# Designing a minibinder against ribosomal protein uL10

The target was the bacterial large ribosomal subunit protein uL10.

Target sequence: MVLKREEKERLVAELHEKFKEVRAVILTDFTGLDVAQLSRLRRQLQERGMEYRVVKNTLLRRASQKTALEALAEHFVGPNAVVLSYEDPVLPAKILVDFAKEEPELQIKAGFVEGRVLEPKDVKALATLPPREVLIGQMVGLLKAPLAMLVGVLQAPMRELVGVLQAIKEGKSE

Starting binder: GLEELKRLYDRFFELFLKRAREYFEGEFGEEERERRQQFLVISFGALQILNEFIRHPEELTEEELEAIIRALRKQVEAMEAQ

Predicted complex (target, then binder):
Amino acid sequence: MVLKREEKERLVAELHEKFKEVRAVILTDFTGLDVAQLSRLRRQLQERGMEYRVVKNTLLRRASQKTALEALAEHFVGPNAVVLSYEDPVLPAKILVDFAKEEPELQIKAGFVEGRVLEPKDVKALATLPPREVLIGQMVGLLKAPLAMLVGVLQAPMRELVGVLQAIKEGKSE
Amino acid sequence: GLEELKRLYDRFFELFLKRAREYFEGEFGEEERERRQQFLVISFGALQILNEFIRHPEELTEEELEAIIRALRKQVEAMEAQ
């Protein structure tokens, strides 16, 4: 069904505002999936407060203008459905990776997490992490024990993180 | 300030992405898998902490912030003692 110009303009405006609010966007190629499979995936995502939308590339391109999602523009070719996640950057990756194991026709094309483009490998690695509500706790738990990892590359960034957080704490106390 | 927060966010994101791309590469055992996972948890966890302050600066209590700082400082000091 062809959308009227007014309906297309409303959709673009709606997506534009949503693109400003997302924590994560993941692009998928749904070629080879039937309606029942797509409906099942959409329901799994919707149950967790996310959206799964099949959108024409010209509308995606228009909606992404003057947002950070312009960085995904090279991926707005061919079939596209977008996952929009507003609260958890990890959960959409987990759901999509698990779905693709059962339905291999689903292809992850790219992701976008708070200003950065993710390749499919990055999305798959992201899917291995715990959900947001447990992630920080697990990080703190790991830091309380000796780590068997590449200490050198983390030392300077972690020292800087301590400094930034201390400054924020002192600002709150004053 | 905000510029310092964003710069540090970019550093942790770059560290995360480099390891994420390599996460499944090669043949490796459970011990190496755990090391790779720990790095991703730490780097991405740092991103979520920084993002919390960028987007919702008032959500962490002073007590929660102090606990996070204490854990991080202890680990940095352990790294420097080596």

All structures and binding outcomes here were computed, not measured.

## Helices 1 and 2

The first mutant combined F12->V, F13->S, R21->K and I68->R. On the target, F12 had touched P157, M158 and L161; F13 had touched V113, R116 and L118; R21 had paired with E119 and D122; and I68 had grazed V140 and L165. Applied to the starting baseline, the changes were predicted to disfavor binding strongly. No reliable pose emerged. Losing two aromatic rings was a plausible cause, though no change was isolated.

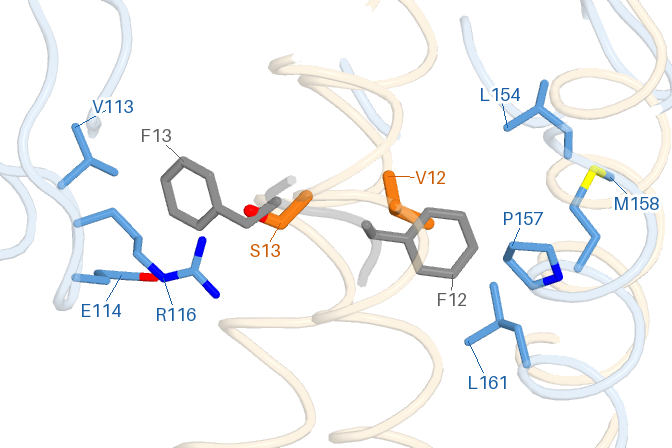
F13->S and F12->V, overlaid on the earlier pose near target V113, R116, P157 and M158, with old side chains gray, new ones orange and target residues blue. Dashes in these pictures mark polar contacts in a single prediction; a bond that most other predictions lack is treated as absent in the text.

Q48->I replaced a glutamine that hydrogen-bonded to target R23 and lay against L135. It likely disfavored complex formation by a wide margin. The binder could not be placed reliably, perhaps because isoleucine offered no side-chain hydrogen bond.

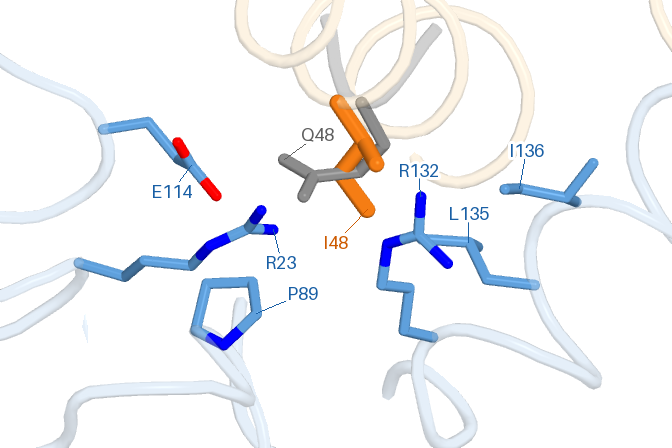
Q48->I near target R23, E114 and L135.

F12->D removed the ring resting on target P157, M158 and L161. With this change, the binder was predicted to bind far more loosely. Again the pose was uncertain; a charge was probably costly against that nonpolar patch.

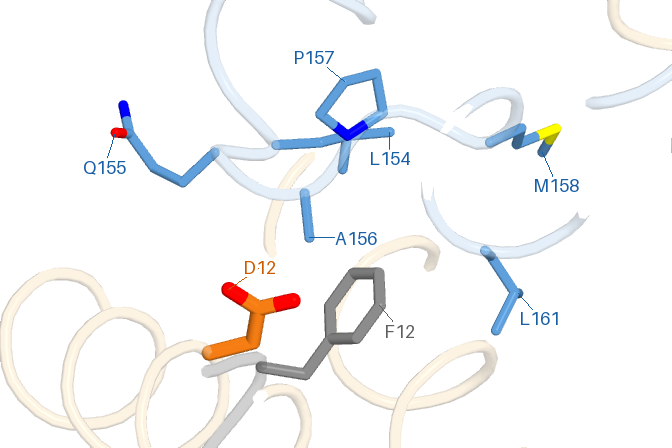
F12->D near target P157, M158 and L161.

## Along helix 2

I49->T altered a residue touching target I136, M139 and L165. Following the change, the modelled complex showed improved binding, and this mutant became the baseline. T49 touched target L165 and K169, while binder Q38 reached target V153 and binder D10 lost its salt bridge to R116. The smaller side chain may have let the helix settle differently.

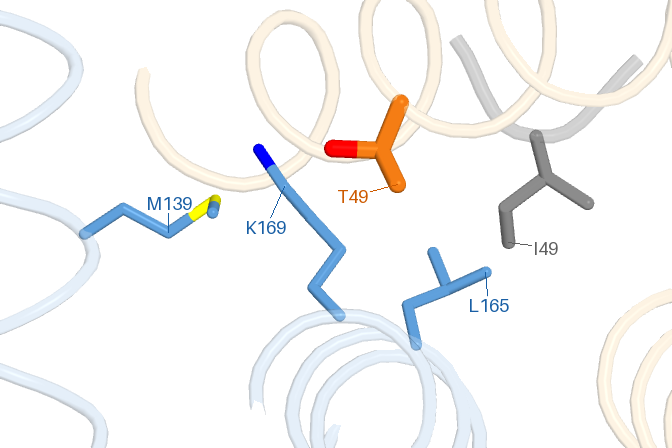
I49->T near target M139, L165 and K169, with the old binder overlaid on the new pose.

E52->Q neutralized a glutamate that now formed a salt bridge with target R23. In models of the complex, the mutant bound about as favorably as the baseline, and it was not kept. Q52 found no lasting partner, suggesting that the bridge had contributed little.

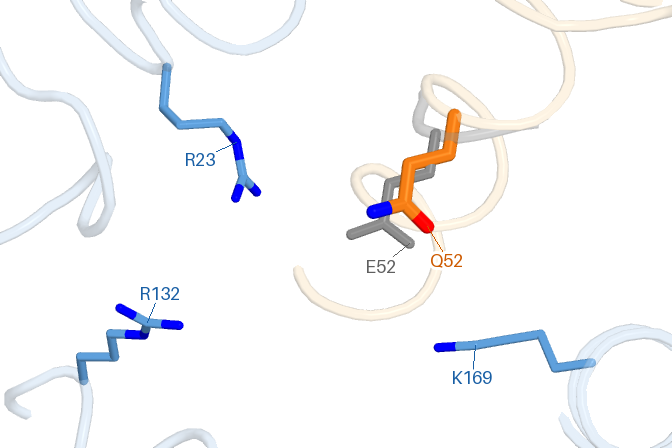
E52->Q near target R23, R132 and K169.

Q38->E put a charge on the side chain beside target V153. Binding was expected to be stronger than the baseline's, and the change was carried forward. E38 touched target L142 as well as V153, but these nonpolar neighbors did not explain why an acid helped.

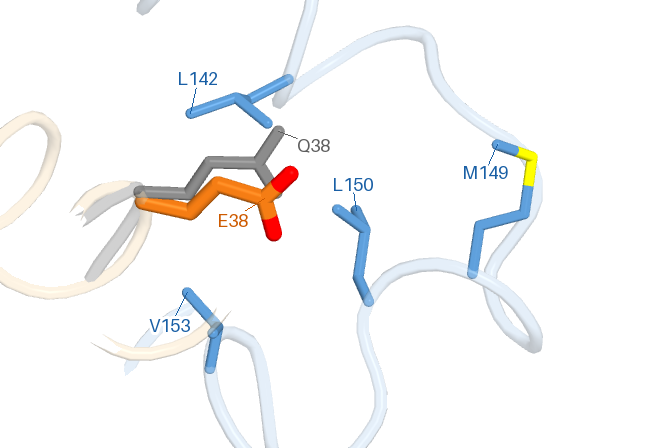
Q38->E near target L142 and V153.

## Facing the target's C-terminal helix

K74->Y replaced a helix 3 lysine paired with target E160. Applied to the baseline, it disfavored predicted binding. Y74 lay against target P157 and E160, and binder A71 reached V164, but the added packing apparently did not repay the lost salt bridge.

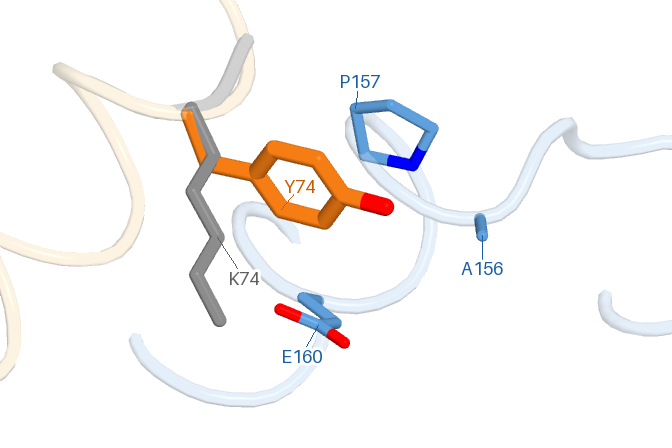
K74->Y near target P157 and E160.

A46->Y enlarged a residue that only brushed target M139, L161 and L165. It likely disfavored complex formation. Y46 contacted target M139, V162 and L165 and hydrogen-bonded to Q166, while binder R55 came near the like-charged target R23. The rigid ring may have nudged the helix into a poorer position.

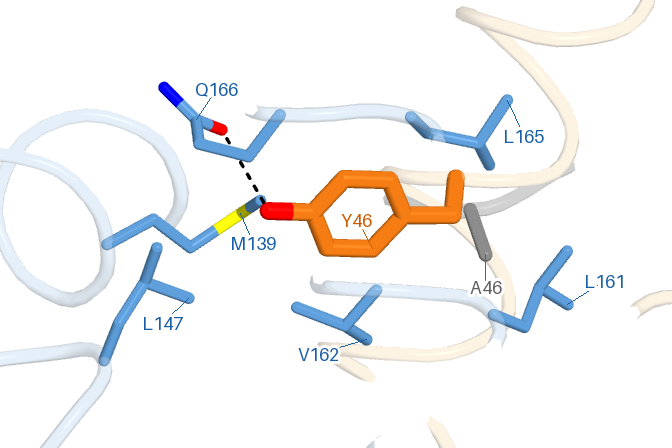
A46->Y near target M139, V162, L165 and Q166.

## Across the binding face

The next mutant carried L17->M, F24->L, E38->Q and N51->D. L17 had touched target L118 and D122; F24, target K124, A125 and T128; and E38, target L142 and V153. N51 had hydrogen-bonded to target E114. With these changes, the binder was predicted to bind much more loosely. M17 and L24 kept the same partners, but Q38 lost V153, and neither D51 nor binder Q48 hydrogen-bonded to E114. Repulsion between D51 and E114 probably contributed, as did undoing the earlier gain at position 38.

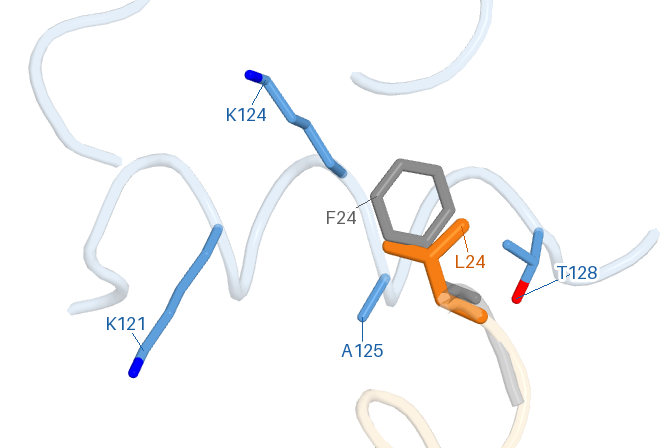
F24->L near target K124, A125 and T128.

V41->T, I42->V, A46->M and Q75->F came together. V41 had touched target P130 and L135; I42, target L142, L154 and M158; and A46, very little. Q75 had met target P157, M158 and L161, hydrogen-bonding to the M158 backbone. Following these changes, the modelled complex showed improved binding, and all four entered the baseline.

T41 added target Q138, and V42 sat against Q138 and M158. M46 reached target M158, L161, V162 and L165, while F75 covered the glutamine's former patch. Flexible methionine may have fitted where tyrosine had not, and phenylalanine plausibly suited its nonpolar neighbors, but the credit belonged to the group.

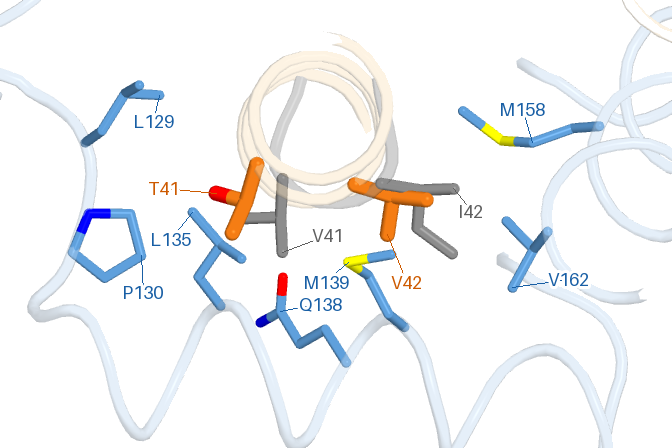
I42->V and V41->T near target P130, L135, Q138 and M158.

Another mutant combined R19->A, Q37->E, V42->I and F75->Q. R19 had grazed target L154, Q37 had touched target P130 and hydrogen-bonded to the T128 backbone, and V42 and F75 had both met target M158. In the models, it bound less favorably than the baseline. A19 had no stable contact and E37 only skimmed T128, although I42 added target L147 and Q75 regained its backbone bond. Glutamate's inability to donate a hydrogen bond, or the missing ring, could have explained the decline.

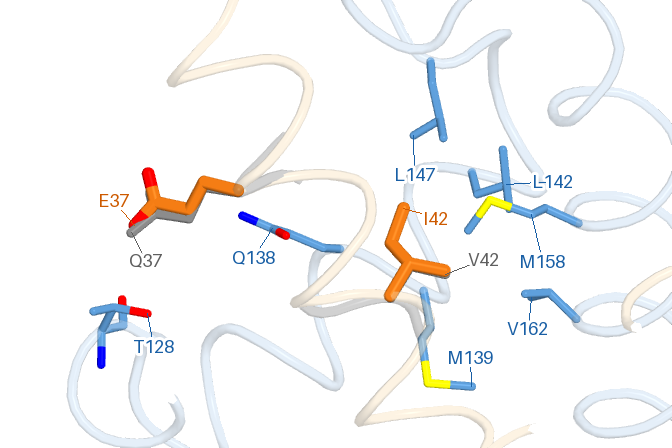
V42->I and Q37->E near target T128, Q138, L147 and M158.

V42->A, L50->V, A71->K and F75->I followed. V42 had touched target Q138 and M158; L50, target L165; A71, target L161; and F75, target P157, M158 and L161. Binding was expected to be far weaker than the baseline's. V50 and I75 kept those partners and K71 paired with target E160, but A42 made only glancing contact, and binder M46, T49 and L72 each lost a neighbor. Shrinking three nonpolar side chains while inserting a lysine probably loosened the packing.

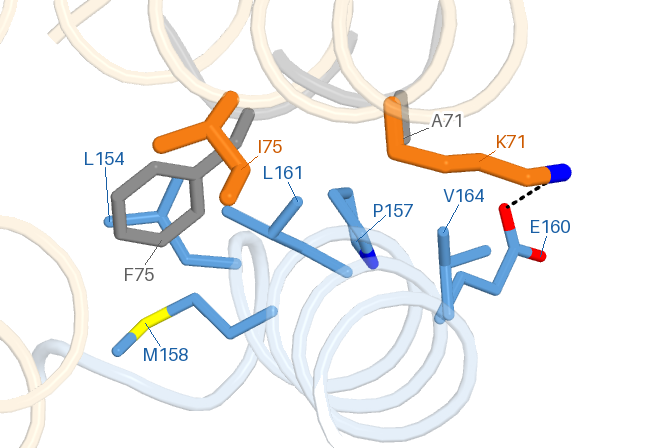
F75->I and A71->K near target P157, M158, E160 and L161.

## The target-facing sides of helices 1 and 2

E14->K, R19->E, E38->A and M46->I were tried together. E14 and R19 had brushed target R116 and L154, respectively; E38 had touched target L147; and M46 had met target M158, L161, V162 and L165. Applied to the baseline, the set was predicted to disfavor binding. I46 retained those neighbors, A38 touched target M149, and E19 had no consistent partner. K14 sat against target R116, making charge repulsion one possible cause.

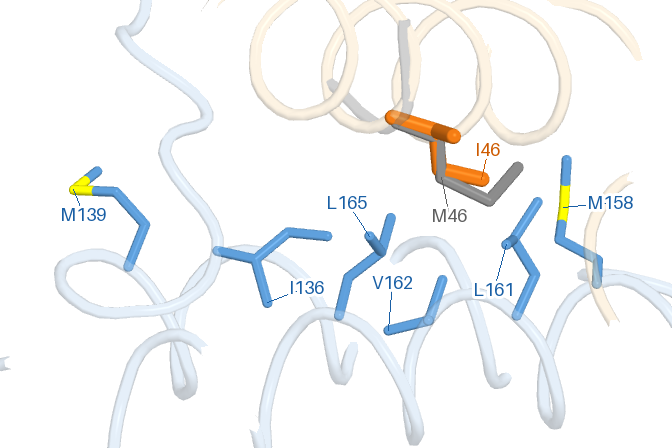
M46->I near target M158, L161, V162 and L165.

L17->E replaced a leucine lying against target R116, L118 and D122. It likely disfavored complex formation severely. E17 formed a salt bridge with R116 and still touched L118, but no longer D122. The ion pair apparently could not offset losing nonpolar surface and placing an acid near D122.

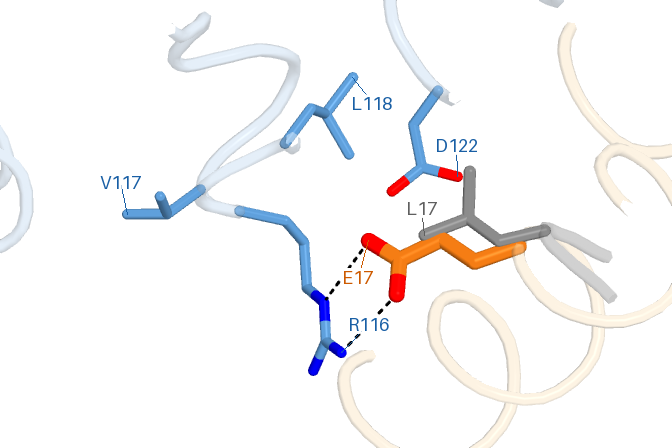
L17->E near target R116, L118 and D122.

A further mutant carried E38->A, F39->E, T41->S and T49->I. E38 had touched target L147; F39, target V151, L154 and M158; T41, target P130, L135 and Q138; and T49, target L165 and K169. With these changes, the binder was predicted to bind about as before, so the baseline stood. A38 and E39 made only faint contacts, whereas S41 hydrogen-bonded to Q138, I49 added target M139, and binder F16 reached target L129. Gains and losses may have cancelled.

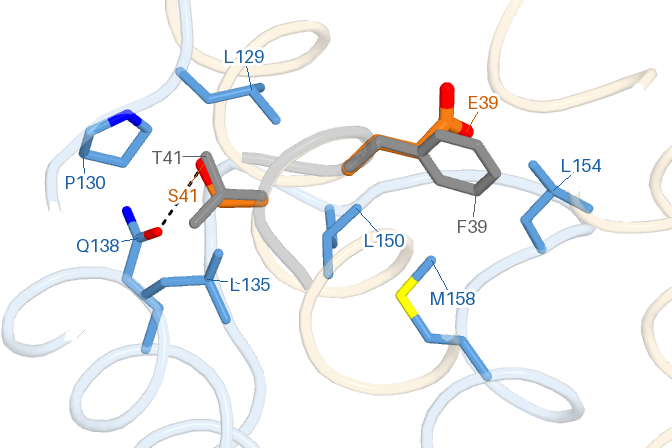
T41->S and F39->E near target P130, Q138, L154 and M158.

## The whole interface

The best design carried I49->T, Q38->E, V41->T, I42->V, A46->M and Q75->F, and was predicted to bind far better than the start.

Final binder: GLEELKRLYDRFFELFLKRAREYFEGEFGEEERERRQEFLTVSFGMLQTLNEFIRHPEELTEEELEAIIRALRKFVEAMEAQ

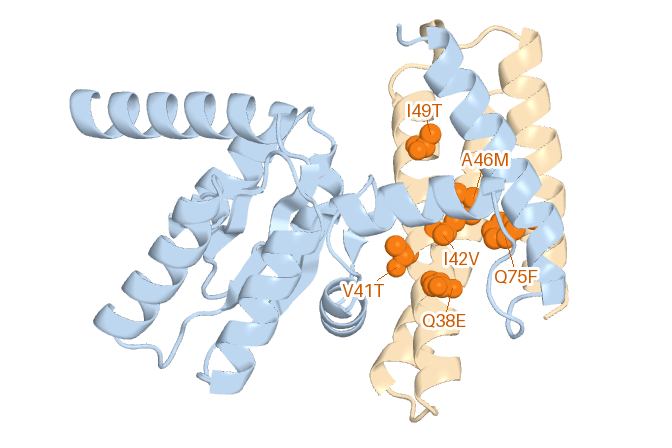
The final complex, with the target pale blue, the binder pale orange and side chains that differ from the start as orange spheres.

The predictions favored nonpolar side chains against the target's P157–L165 stretch. Binder M46 and F75 supplied these, arriving as a group with the modestly sized T41 and V42. Single changes supported keeping phenylalanine at binder position 12, leucine at 17 against target L118, a hydrogen-bonding glutamine at 48, and lysine at 74 opposite target E160. T49 and E38 each helped, though both could be replaced within a larger set of changes. Binder F13, F24 and F44 also lined the interface but were never varied alone.

The predictions disfavored acids at binder positions 12 and 17 and tyrosine at 46 or 74. Less directly, they argued against like charges beside target E114 or R116, and against trimming binder positions 42, 50 and 75 together. A new salt bridge or hydrogen bond was no guarantee of better predicted binding, especially when it came at the expense of nonpolar packing.